Design review of a minibinder against an Enterobacteriaceae phage protein

The target is a phage protein from Enterobacteriaceae, possibly a single domain of it. Its sequence is: MTISKEEFEELKARTIVMEAALAYTIANLSAKFDDIKPSVVKALKLDATSNSVKAPQVAKALSELAVLIESFNYTKD

The site is a long, mostly helical surface of hydrophobic side chains interspersed with charged and polar ones. The starting design is a minibinder of 80 residues in three helices: MSKEERIIEIILILIHIIDKIKKFLENPNDENLKKVEEYVDYLEEFIEELKNASKEEADEILDEYEEALKYIYEELKKIV

Computed backbone of the complex, before any changes:
Amino acid sequence: MTISKEEFEELKARTIVMEAALAYTIANLSAKFDDIKPSVVKALKLDATSNSVKAPQVAKALSELAVLIESFNYTKD
Amino acid sequence: MSKEERIIEIILILIHIIDKIKKFLENPNDENLKKVEEYVDYLEEFIEELKNASKEEADEILDEYEEALKYIYEELKKIV
């Protein structure tokens, strides 16, 4: 018996939520340790550039994640 | 390697793991679906612990999970 459609769709949703939770966690870590968020964002942008010709879908995904991570701030305002 | 550099490395491994999981979900197969679900369970726990951690706890949590995250990434590369 295969996994149900409901279980599969839940897993997709959990993965999206997990990515957002990671972005928030990176912001929190940047409040506690030096240079975490800027360094992660820089590495993602470099990886996106490295993939821009050979794997443009990968490059786009990496760039969008870098933007997401940059958008989260430690402060709760 | 500094603490910050190690933390950055672990975060980047996690990002690549999540990217592999997203790619698997675009074209899933029944054979590996339960295994990938187990990885998602584990990663959710890791991220929740890390999100709520103090500075001292965060360093310990990252040290605890580093080898497991590397293992998961290597297993996902075989699947995706």

The binder's first helix lies along target residues including I36, V40, L44, L22 and F8, and its K22 forms a salt bridge with target E19. The second helix runs from target T2 to L29 and sets E37, D41 and E44 around target R14. The third helix touches target F33.

All structures and binding outcomes here are computational estimates, and none has been measured. Each trial makes its swaps on the baseline, meaning the best design so far, and swapped positions always belong to the binder.

Trial 1 makes K55->L and D59->N, and the binder is predicted to hold the target much more loosely. Position 55 rests on target F33 as either lysine or leucine, and position 59 has no steady contact. Elsewhere, binder L50 and A58 lose target L29 and F33, and binder E37 loses its salt bridge to target R14. The contacts at the swapped positions do not explain so large a drop.

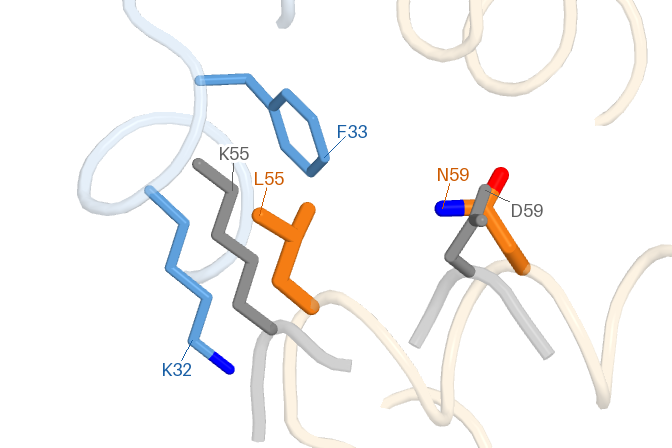
K55->L and D59->N near target K32 and F33, with old side chains gray, new ones orange and target residues blue. Only one of the repeated predictions is pictured each time, with dashes for its possible hydrogen bonds; the text counts only contacts that most of the models share.

Following D30->Y, L50->S and K51->N in trial 2, predicted binding is sharply reduced, and the complex cannot be modelled reliably. In the baseline, L50 lies against target T25 and L29, D30 touches target T2, and K51 grazes target T25 and N28. Losing the leucine's hydrophobic bulk is a plausible cause, though no swap is tested alone.

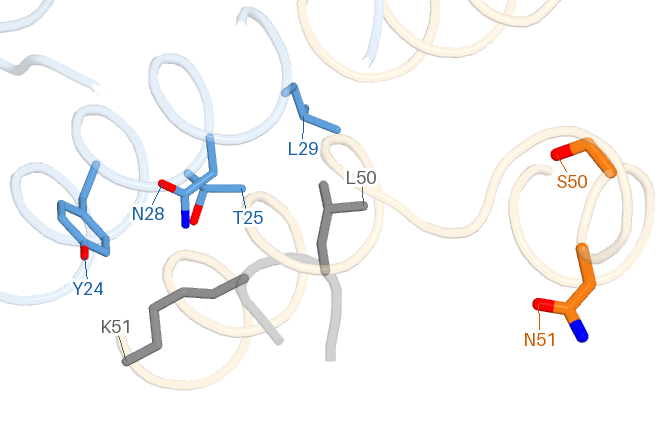
L50->S and K51->N, laid onto the baseline pose, with target Y24, T25, N28 and L29.

Trial 3, with L25->M, L50->Y and A53->M, looks like a much worse binder in the prediction and has no dependable pose. The original residues serve both ends of the site: L25 meets target F8, L11 and K12, L50 meets target T25 and L29, and A53 makes a backbone hydrogen bond to target K32. Longer or bulkier side chains may fit these places poorly.

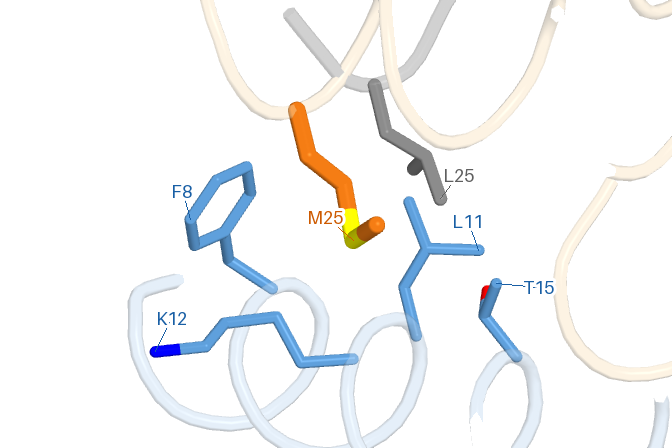
L25->M beside target F8, L11, K12 and T15.

Trial 4 combines I8->Y, L12->D and I15->Q, and is expected to bind far more loosely. No trustworthy pose emerges. In the baseline these residues form a stripe on the first helix that covers target I36, S39, V40, A43, L44 and L65. Burying polar or charged groups against such a greasy surface is probably costly.

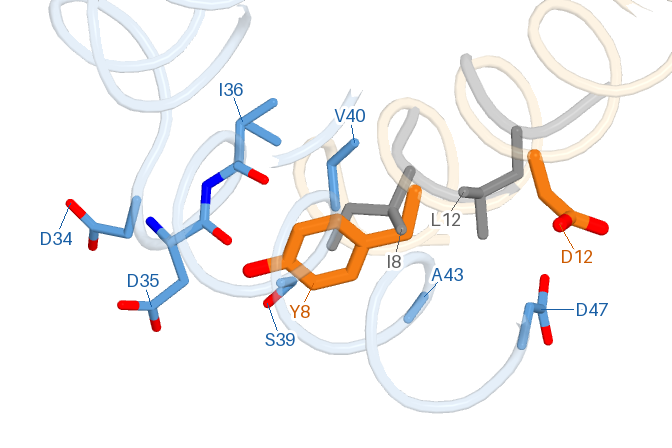
I8->Y and L12->D, laid onto the baseline pose, with target I36, S39, V40, A43 and D47.

Following K23->Q and K51->H in trial 5, predicted binding is enhanced. Where K51 only brushed the target, H51 packs against target Y24, T25 and N28, with a hydrogen bond to T25 and a backbone hydrogen bond to N28. Q23 merely grazes target V58, so the histidine, a compact ring with polar atoms, is the likelier contributor. Both swaps enter the baseline.

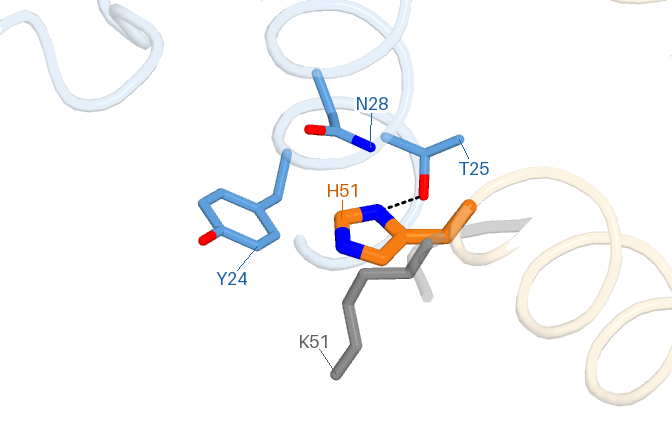
K51->H beside target Y24, T25 and N28.

The I8->D and L14->Y variant of trial 6 is modelled as a much worse binder than the baseline. D8 hydrogen-bonds to target S39 but gives up target I36, while Y14 keeps target L22 and adds a hydrogen bond to the backbone of target M18. Putting a charge in the hydrophobic stripe seems the more likely problem.

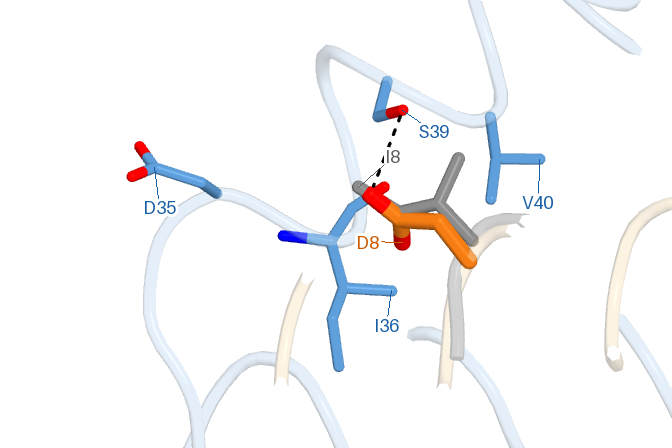
I8->D beside target D35, I36, S39 and V40.

With L12->D and L33->W in trial 7, the binder is predicted to bind more loosely. W33 adds target E7 and F8 to the leucine's contacts with target I3 and L11. D12, however, abandons target V40, A43 and L44 and sits close to target D47. Lost packing and repulsion between the acids probably outweigh anything the larger ring offers.

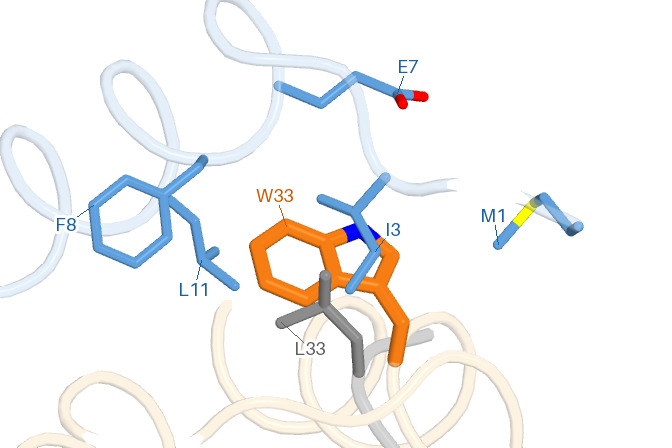
L33->W beside target M1, I3, E7, F8 and L11.

Following E4->Q and I47->V in trial 8, computed binding is reduced. Q4 keeps target F33 but trades target I36 for a hydrogen bond to the backbone of target D34. I47 spanned target M18, A21 and L22, whereas the shorter valine reaches only A21. Both swaps shed hydrophobic contact, and either could be responsible.

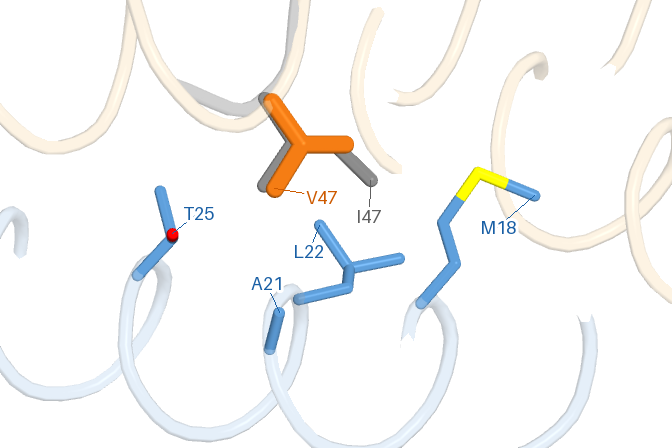
I47->V beside target M18, A21, L22 and T25.

Trial 9, with L25->F, V40->M and E44->Y, looks neither better nor worse in the prediction. F25 keeps the leucine's partners, and M40 leaves target L11 for T15 and M18 while staying on R14. Y44 replaces a salt bridge to target R14 with packing and hydrogen bonds around R14 and M18. Gains and losses may cancel, and the baseline stays as it is.

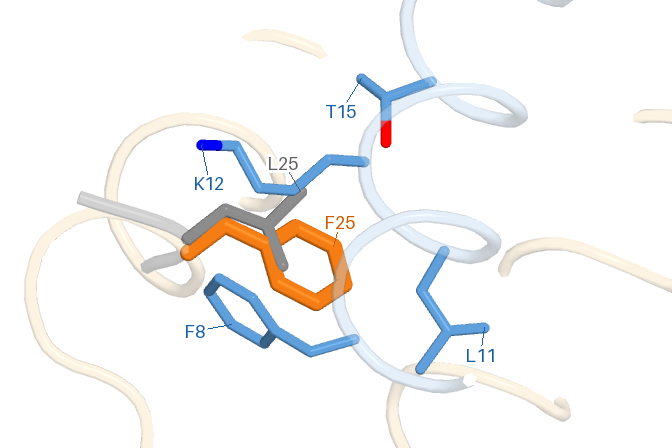
L25->F beside target F8, L11, K12 and T15.

Trial 10 makes I15->F, I18->L and H51->F, and is predicted to bind much more loosely. F15 reaches further, to target I26 and I69, and L18 keeps the same partners. F51 adds target Y74 and K76 but loses the hydrogen bond to target T25. That loss, or crowding at position 15, may explain why wider contact does not pay.

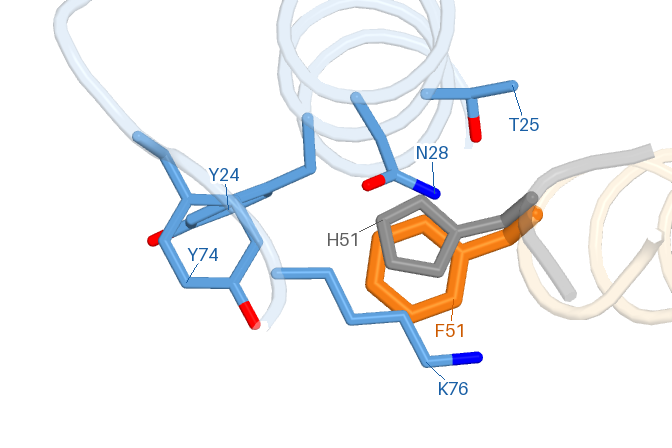
H51->F beside target Y24, T25, N28, Y74 and K76.

Following I8->F and H51->Y in trial 11, predicted binding is greatly reduced, and the binder cannot be placed with confidence. I8 had fitted against target I36 and S39, and H51 against target Y24, T25 and N28. One or both spots may be unable to accommodate a larger ring.

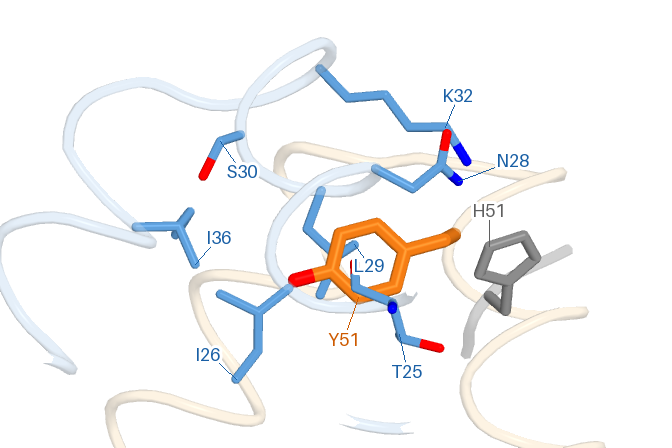
H51->Y, laid onto the baseline pose, with target T25, N28, L29 and K32.

The D19->A and K55->W variant of trial 12 is computed to be a worse binder. A19 touches target L62, where the aspartate only skimmed target V58 and A61. W55 stays on target F33, but binder K3 and I7 lose that residue, and binder A53 loses its backbone hydrogen bond to target K32. The tryptophan may be disturbing this end of the interface.

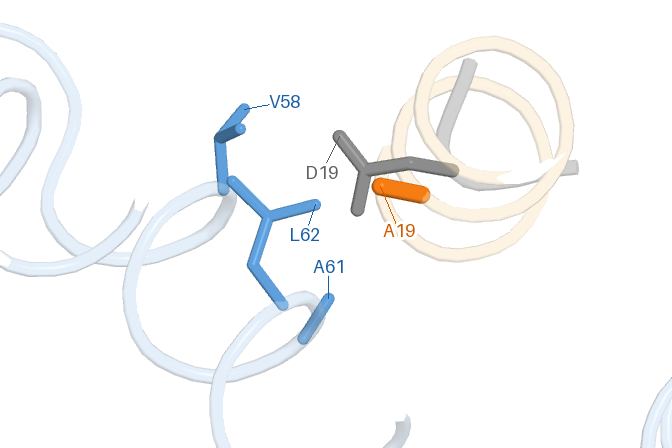
D19->A beside target V58, A61 and L62.

With E4->L, E37->F and H51->L in trial 13, the binder is expected to hold the target more loosely. L4 loses target F33, and F37 lies on target E7, E10 and L11 without the salt bridge to R14. L51 still meets target Y24 and T25 but makes neither of the histidine's hydrogen bonds. Hydrophobic contact appears not to repay the lost polar interactions.

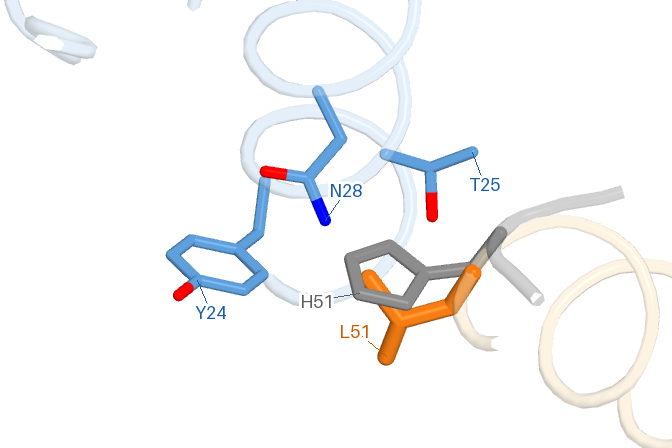
H51->L beside target Y24, T25 and N28.

Following E9->S, D19->V and E37->K in trial 14, predicted binding is greatly enhanced. V19 settles onto target V58, A61 and L62, a nonpolar patch that should suit valine better than aspartate. K37 keeps target L11 and forms a salt bridge with target E7, where the glutamate had paired with R14. Position 9 has no steady contact before or after. The gain plausibly comes from V19, K37 or both, and all three swaps join the baseline.

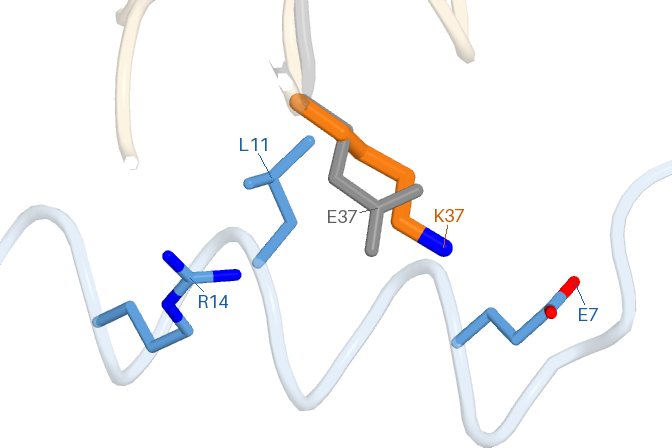
E37->K beside target E7, L11 and R14.

Trial 15, with I8->T and L33->F, is modelled as neither a better nor a worse binder. T8 keeps target S39 but loses I36 and V40, while the binder's new F33 extends from target I3 to E7, F8 and L11. A gain at one end may offset a loss at the other, and the baseline is unchanged.

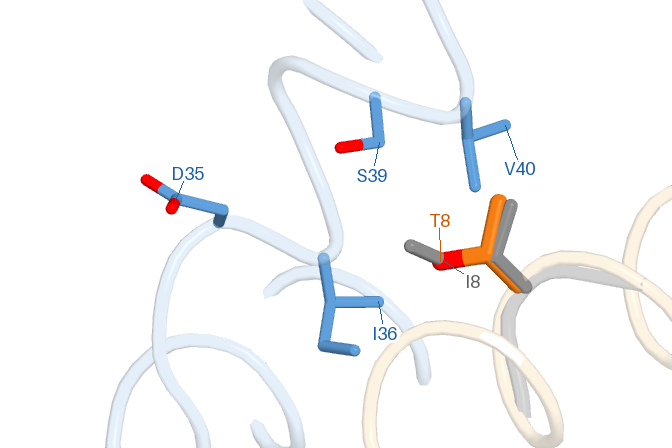
I8->T beside target D35, I36, S39 and V40.

Trial 16 makes I8->L and I47->E, and is predicted to bind more loosely. L8 loses target I36, and E47 keeps target L22 but loses M18 and A21. A carboxylate is probably a poor match for that nonpolar patch, although the changed shape at position 8 may also matter.

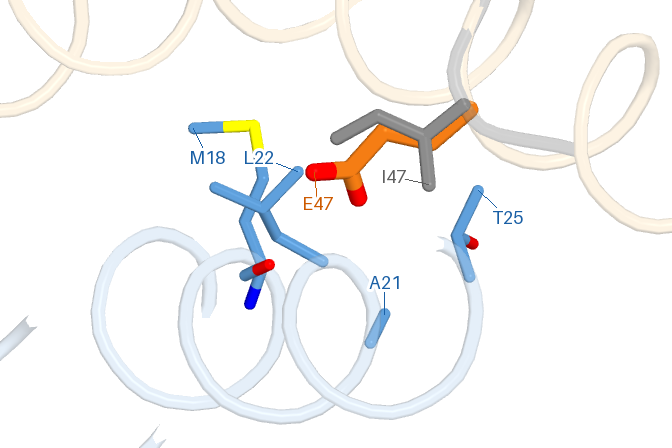
I47->E beside target M18, A21, L22 and T25.

Following D30->S and I47->F in trial 17, computed binding is essentially unaltered. F47 retains target M18, A21 and L22 and adds T25. S30 loses target M1 and the aspartate's hydrogen bonds to the backbone of target T2 and I3. Position 47 seems to tolerate a larger hydrophobic group, but neither swap is kept.

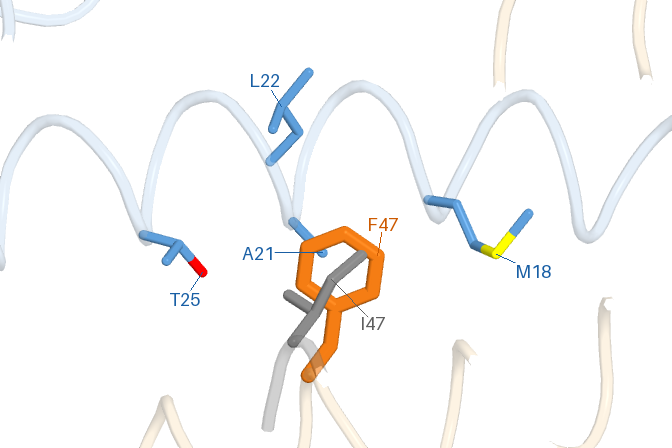
I47->F beside target M18, A21, L22 and T25.

The L12->F, L25->K and K55->M variant of trial 18 looks like a much worse binder in the prediction. K25 loses target L11 and T15 and brings a positive charge near target K12. F12 adds contact with target D47, and M55 stays on target F33 while binder A58 loses it. The lysine is a reasonable suspect, though every variant that replaces K55 also fares poorly.

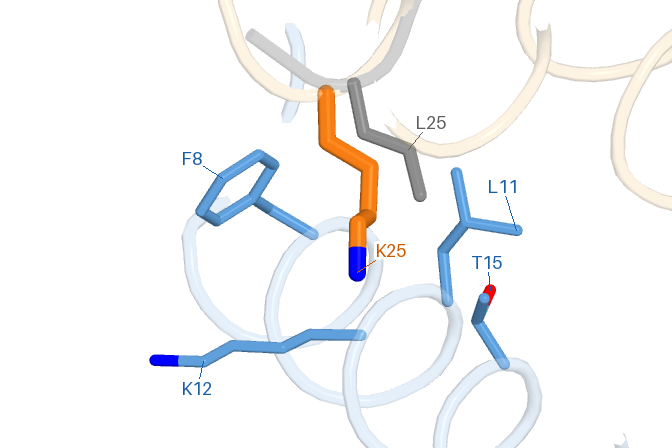
L25->K beside target F8, L11, K12 and T15.

With L14->Y, D30->Y and L33->F in trial 19, the binder is predicted to bind more tightly. Y14 adds target M18 to L22. Y30 gives up the aspartate's hydrogen bonds but lies across target M1, T2 and I3, and binder F33 covers target I3, E7, F8 and L11. Broader aromatic packing near the target's N-terminus probably helps. Each swap appeared earlier in a variant that brought no gain, which suggests that its companions there mattered. All three are kept.

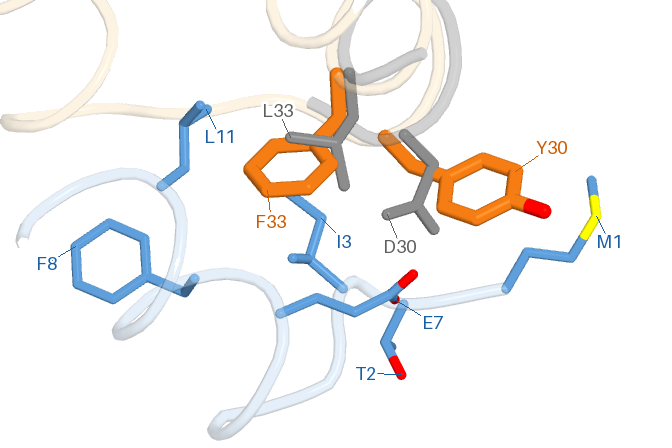
D30->Y and L33->F beside target M1, T2, I3, E7, F8 and L11.

The best design overall is that of trial 19, which carries E9->S, L14->Y, D19->V, K23->Q, D30->Y, L33->F, E37->K and K51->H. Its interface is modelled with confidence, and it is predicted to bind far better than the start. Its sequence is: MSKEERIISIILIYIHIIVKIKQFLENPNYENFKKVKEYVDYLEEFIEELHNASKEEADEILDEYEEALKYIYEELKKIV

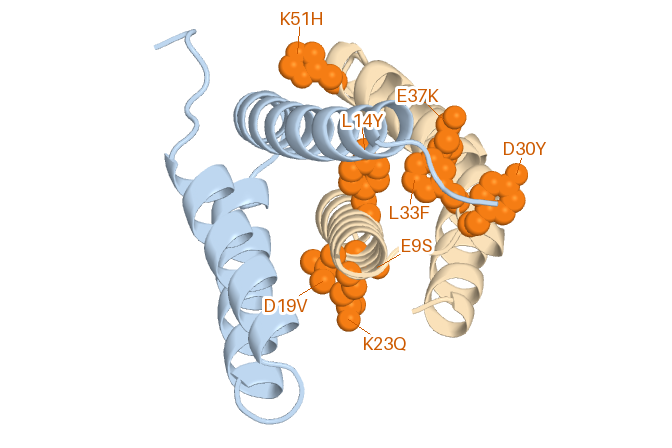
The whole final complex, with the target pale blue, the binder pale orange and side chains that differ from the start as orange spheres.

The predictions favor a continuous hydrophobic face. On the binder's first helix, that means aliphatic side chains at 8, 12 and 15 against target I36, V40, A43 and L44, valine at 19 against target V58, A61 and L62, and a leucine or similar residue at 25 against target F8 and L11. On the second helix, positions 47 and 50 suit substantial nonpolar side chains over target A21, L22, T25 and L29. Aromatic rings at 14, 30 and 33 are favored as a set.

The favored polar residues each have a specific partner: binder H51 with target T25 and N28, binder K37 with target E7, binder K22 with target E19, and binder D41 and E44 with target R14. The predictions disfavor variants that put a charge at 8, 12, 25 or 47, shrink 47 or 50, place large rings at 8 or 15, or replace H51 or K55. Because every trial changes several residues together, each of these preferences remains an inference.